Shaping a minibinder against a Paenibacillus peroxiredoxin

A tyrosine on a helix, with nonpolar and acidic residues nearby, marks this site on the target, a peroxiredoxin family protein from Paenibacillus. The binder is a helical protein of 80 residues. All structures and outcomes here are computed, and none has been confirmed by experiment.

Target sequence: MLSDTNNKLKEHLREEVFSNWDGTKLKIVPQRFTAYFFITLHCVYCIDLIPYLNEIKQRYLDVDIVLLSSGSQEDHKEMVEYFHWDFPVIEMEKLEMHKHFDVTMHPYMIIVDAERIIHSSTVVYTAEDVLRMYEAHI

Starting binder: HDLFLELFEANPEEQRIIGRELAKNADNLLIFELRAMIIKLEKLREDDKSEKHKVEIQSFIEKAQEVLARKEAERAAASQ

That tyrosine is the target's Y82. Each candidate makes several swaps in the parent, the best design so far. Swapped residues always belong to the binder, and the residues they touch belong to the target.

Q: Candidate 1 makes F4V, E33I and I39L. F4 and E33 rest on Y82, E33 with a hydrogen bond, while I39 touches H42, V44 and I47. How does it fare?

A: It ranks lower, and the starting design remains the parent. V4 hardly reaches Y82, I33 cannot form the hydrogen bond, and L39 loses I47. These small losses may add up.

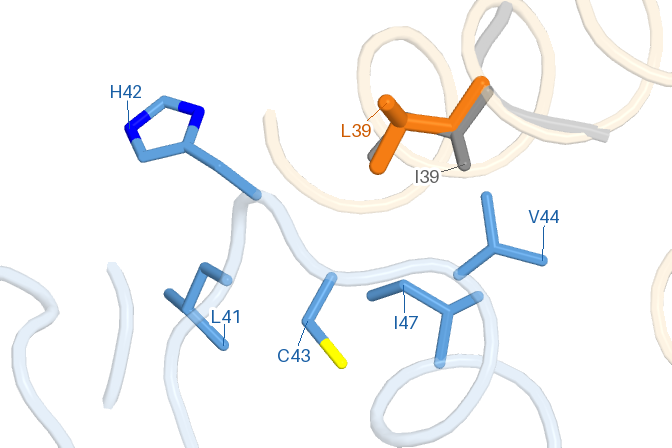
I39L near target L41, H42, V44 and I47, with the old side chain gray, the new one orange and target residues blue. These views use one predicted model apiece and draw its polar contacts as dashes; only those that persist from model to model count as bonds in the text.

Q: Candidate 2 makes L30K, A36F and S79A. L30 lies against E78 and Y82, A36 touches I47, and S79 has no lasting contact. What happens?

A: This one ranks higher and becomes the parent, with all three swaps kept. F36 reaches L41, I47, I50 and M79, K30 keeps only E78, and A79 stays out of contact. The phenyl ring probably fills a nonpolar hollow that alanine leaves open, though its effect is not isolated.

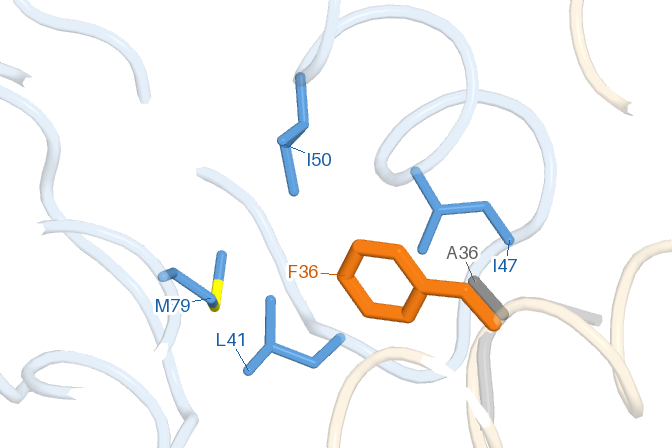
A36F among target L41, I47, I50 and M79.

Q: What about F4I, K30A and K40R in candidate 3? F4 touches Y82, K30 touches E78, and K40 lies on I47 while forming a salt bridge with D48.

A: It ranks far below the parent. I4 and A30 only graze their partners, and R40 keeps the bridge but leaves I47. Binder F32 also loses its backbone hydrogen bond to E78. Looser packing is a likely cause.

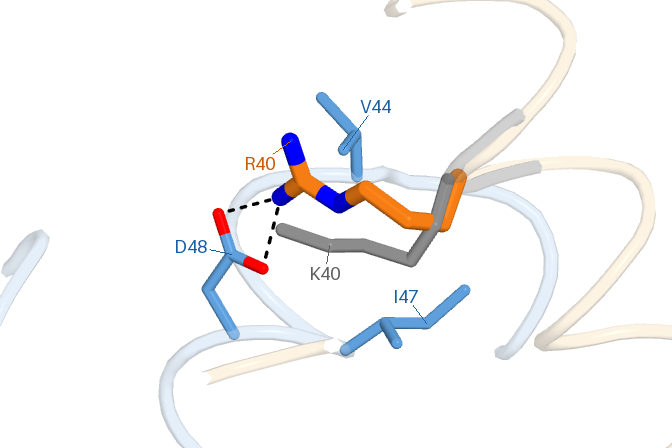
K40R beside target V44, I47 and D48.

Q: Candidate 4 carries F4D, E9M and R75E. F4 meets Y82, E9 grazes Y52, and R75 touches E74 and forms salt bridges with D75 and E78. Where does it rank?

A: Much lower. M9 gains I47 and P51, but D4 scarcely meets Y82, binder L5 loses Y82 and F83, and the arginine's bridges vanish. A glutamate facing this acidic patch is probably repelled.

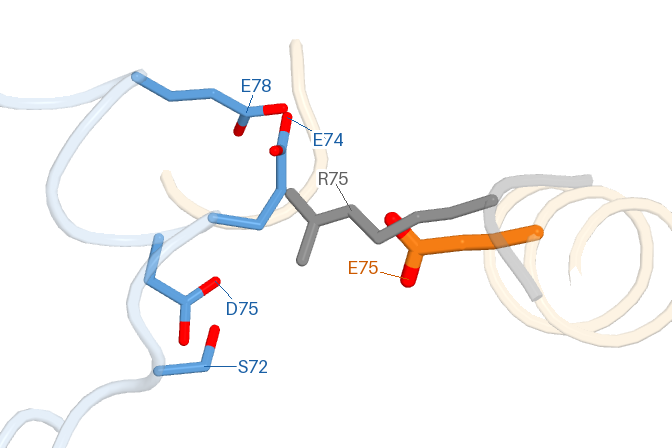
R75E near target S72, E74, D75 and E78.

Q: Candidate 5 brings F32Y, E33V and R35L. F32 nestles among E78, M79, Y82 and F83, E33 brushes Y82, and R35 pairs with D75. What follows?

A: The design ranks far lower, and no reliable binding arrangement is predicted, so there are no new contacts to read. A hydroxyl in a mostly nonpolar space and the removal of a charge pair are both plausible causes.

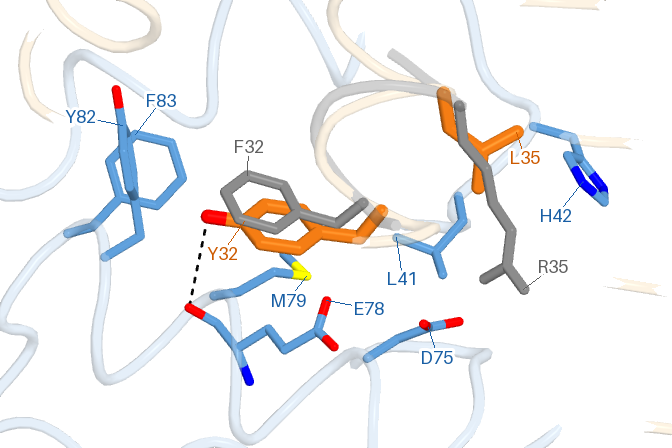
F32Y and R35L with target D75, E78, M79, Y82 and F83.

Q: How do L5T, E33N and F36L serve candidate 6? L5 touches Y82 and F83, E33 brushes Y82, and F36 spans L41, I47, I50 and M79.

A: They leave it ranked much lower. T5 and N33 make only glancing contact, and L36 holds I47 alone. Leucine is nonpolar too, but seems too small to replace the ring.

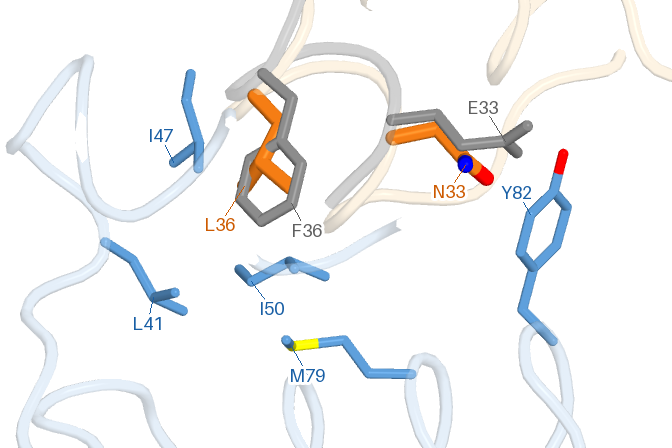
F36L and E33N with target L41, I47, I50, M79 and Y82.

Q: Candidate 7 makes F32I, E33W and F36M. Both phenylalanines touch M79 and its surroundings, and E33 grazes Y82. What is the result?

A: A far lower rank. W33 covers E78, M79, Y82 and F83, while I32 shifts toward L41 and D75 and loses the backbone hydrogen bond to E78. M36 misses L41 and I50. The added tryptophan apparently cannot make up for the original fit.

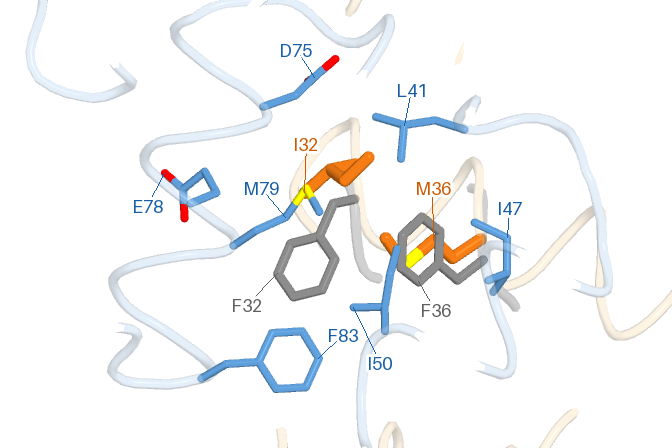
F32I and F36M with target L41, I47, I50, E78 and M79.

Q: Candidate 8 has F4W, F32L and K40V. F4 rests on Y82, F32 sits among E78, M79, Y82 and F83, and K40 meets I47 and D48. How does it compare?

A: It ranks well below the parent, by a large margin. W4 gains F83 and a hydrogen bond to Y82, but L32 loses F83 and its backbone bond, and V40 has no stable partner. These losses, including the D48 salt bridge, likely outweigh the gains.

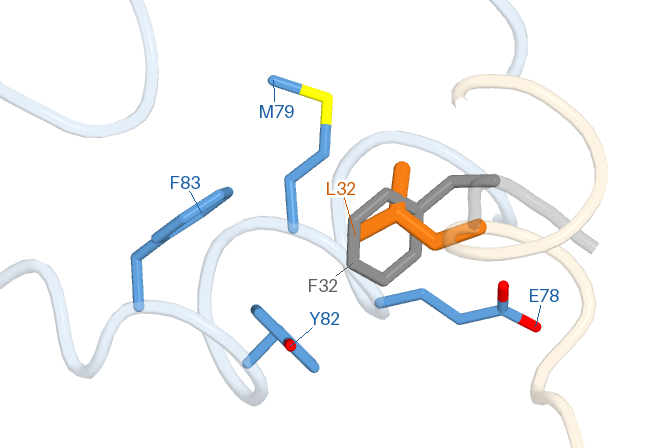
F32L against target E78, M79, Y82 and F83.

Q: Where do F8Y, E9S and F32Y put candidate 9? F8 lies on I47, D48 and P51, E9 skims Y52, and F32 touches E78, M79, Y82 and F83.

A: Far lower in rank, with no dependable placement on the target. Candidate 5 shares F32Y and the same result, which casts suspicion on that hydroxyl without singling it out.

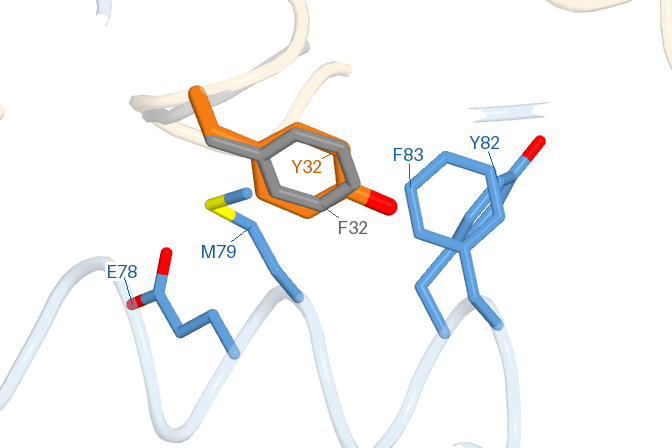
F32Y with target E78, M79, Y82 and F83.

Q: Candidate 10 combines L5I, E9R and E33W. L5 leans on Y82 and F83, while E9 and E33 skim Y52 and Y82 respectively. What happens?

A: It ranks much lower, and the binder sits differently. W33 meets L41, C46, I47, I50, M79 and F83, I5 only brushes Q58, and R9 finds no steady partner. The tryptophan may be taking the hollow that binder F36 fills in the parent.

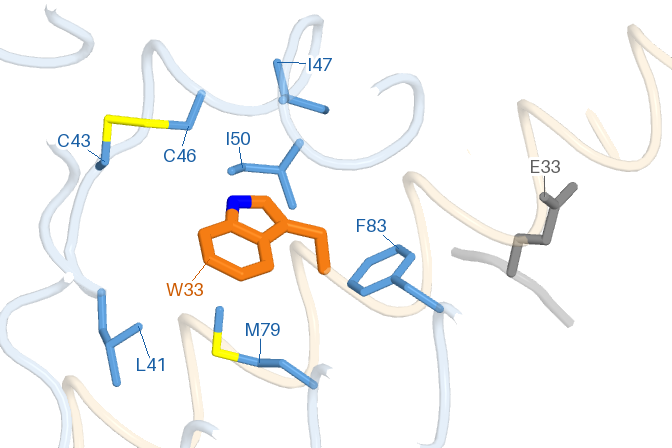
E33W with target L41, C46, I47, I50, M79 and F83, the old binder laid onto the new pose.

Q: Candidate 11 makes L5V, R35F and R75H. L5 touches Y82 and F83, R35 bridges to D75, and R75 to both D75 and E78. How does it do?

A: Its rank is far lower, and its position on the target is uncertain. Phenylalanine is uncharged and histidine mostly so, which probably leaves the acidic patch short of partners.

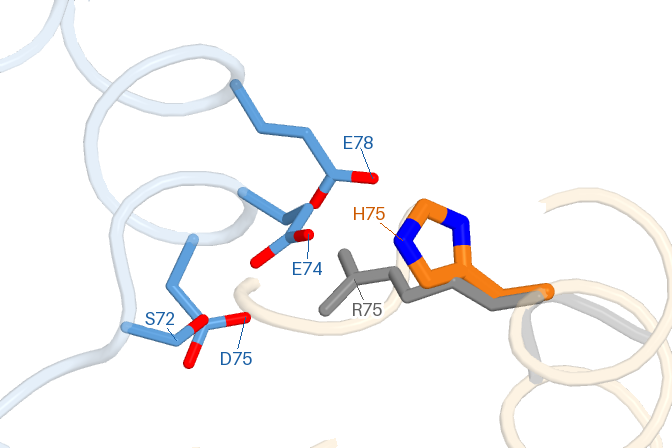
R75H near target E74, D75 and E78, the variant laid onto the earlier design's pose.

Q: What of E9I, F36L and I39T in candidate 12? E9 grazes Y52, F36 spans L41, I47, I50 and M79, and I39 touches H42, V44 and I47.

A: The candidate ranks much lower. I9 still grazes Y52, and T39 keeps its neighbors and adds a hydrogen bond to the L41 backbone. But L36 loses I50 and M79, and binder F32 loses F83. As in candidate 6, an underfilled hollow is the likely cost.

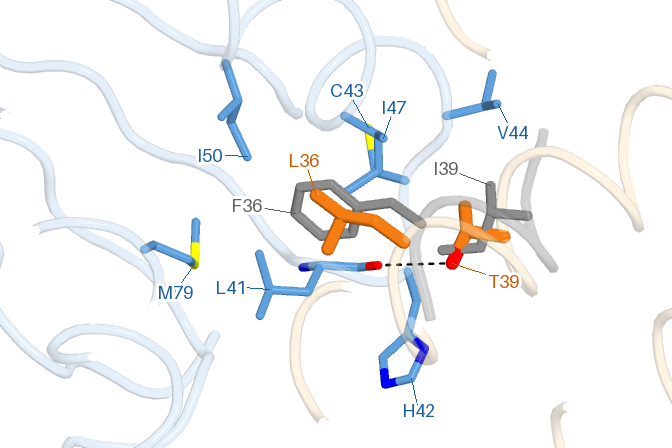
I39T and F36L with target L41, H42, V44, I47, I50 and M79.

Q: Candidate 13 carries E33Q, R35K and I39V. E33 brushes Y82, R35 pairs with D75, and I39 touches H42, V44 and I47. Where does it rank?

A: Higher, so all three swaps pass into the new parent. Q33 still brushes Y82, K35 keeps the salt bridge and also lies against D75, and V39 retains its neighbors. Binder K40 settles against D48, while binder L5 loses F83. Snugger charge pairs may help, but the contacts offer no clear explanation.

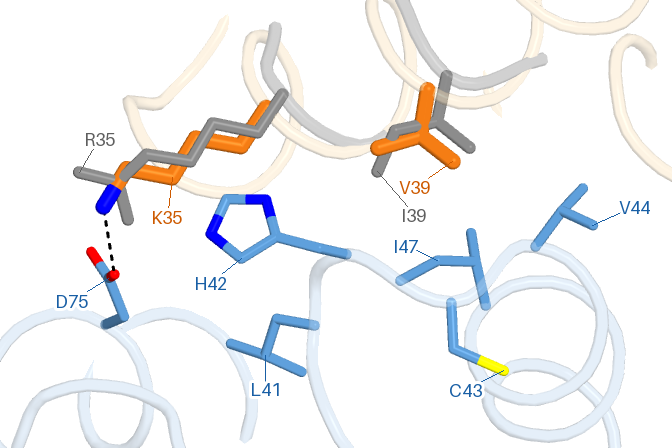
I39V and R35K with target H42, V44, I47 and D75.

Q: Candidate 14 brings F8Y, F32E and R75H. F8 covers I47, D48 and P51, F32 meets E78, M79, Y82 and F83, and R75 bridges to D75 and E78. What follows?

A: It ranks far below the parent, and no trustworthy complex emerges. Glutamate would put a negative charge into a mostly nonpolar space beside target E78, a likely penalty, though the other swaps may contribute.

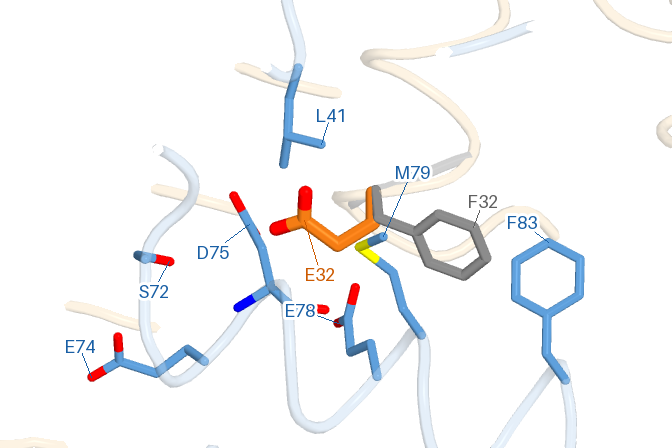
F32E near target D75, E78, M79 and F83, the variant laid onto the earlier design's pose.

Q: How does candidate 15 fare with K30Y, F32M and R75H? All three old residues touch E78, with F32 also reaching M79, Y82 and F83, and R75 also E74 and D75.

A: It ranks much lower. Y30 moves to Y82, and M32 keeps the phenylalanine's partners and backbone bond, but H75 merely grazes E74. The lost salt bridges are the most visible explanation, although flexible methionine may also fit less well than a ring.

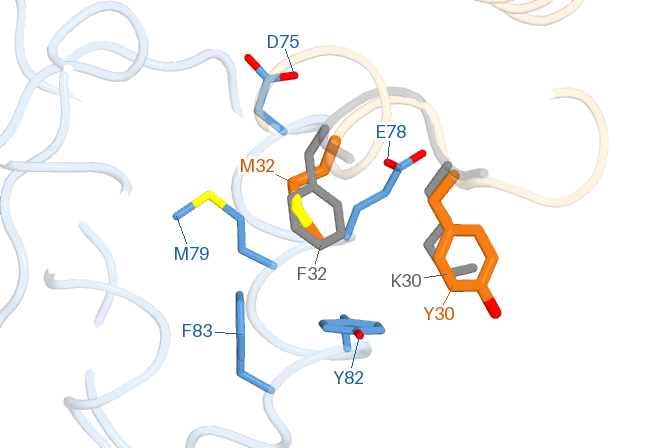
F32M and K30Y with target E78, M79, Y82 and F83.

Q: Candidate 16 makes Q33Y, F36L and K40R. Q33 skims Y82, F36 spans L41, I47, I50 and M79, and K40 lies along I47 and its salt bridge partner D48. What is the result?

A: The rank is far lower. Y33 still only skims Y82, L36 loses I50 and M79, and R40 keeps the bridge without the packing. The last two changes echo earlier candidates, suggesting that shape matters even when chemical class is preserved.

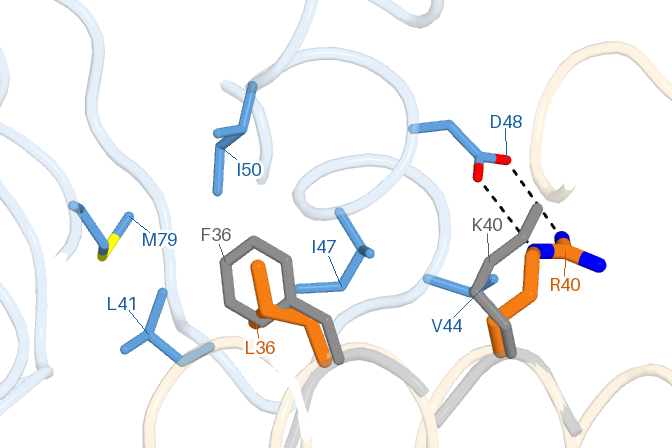
F36L and K40R with target L41, I47, D48, I50 and M79.

The best design overall is candidate 13, which ranks far higher than the start. It carries L30K, E33Q, R35K, A36F, I39V and S79A, and its interface is predicted with confidence.

Final binder: HDLFLELFEANPEEQRIIGRELAKNADNLKIFQLKFMIVKLEKLREDDKSEKHKVEIQSFIEKAQEVLARKEAERAAAAQ

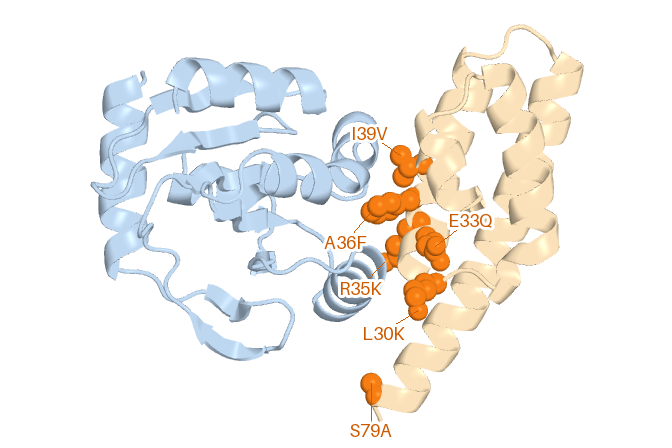
The final complex, with the target pale blue, the binder pale orange and side chains that differ from the start as orange spheres.

The predictions favor a core of phenylalanines at binder positions 32 and 36. F32 sits against target M79, Y82 and F83, and its backbone and that of binder I31 hydrogen-bond to target E78. F36 fills the hollow lined by target L41, I47, I50 and M79. Around this core, binder F4 and L5 cover target Y82, F8 covers I47, D48 and P51, and a compact valine at 39 suffices against H42, V44 and I47.

The predictions also favor positive side chains opposite the target's acids: binder K35 for D75, K40 for D48, and R75 for D75 and E78. They disfavor designs that replace either core ring, shrink binder positions 4 or 5, put a bulky aromatic at 33, use arginine at 40, or remove those positive charges. Because the swaps come in groups, each preference is an inference, but added contacts repeatedly fail to compensate when the core or the salt bridges are disturbed.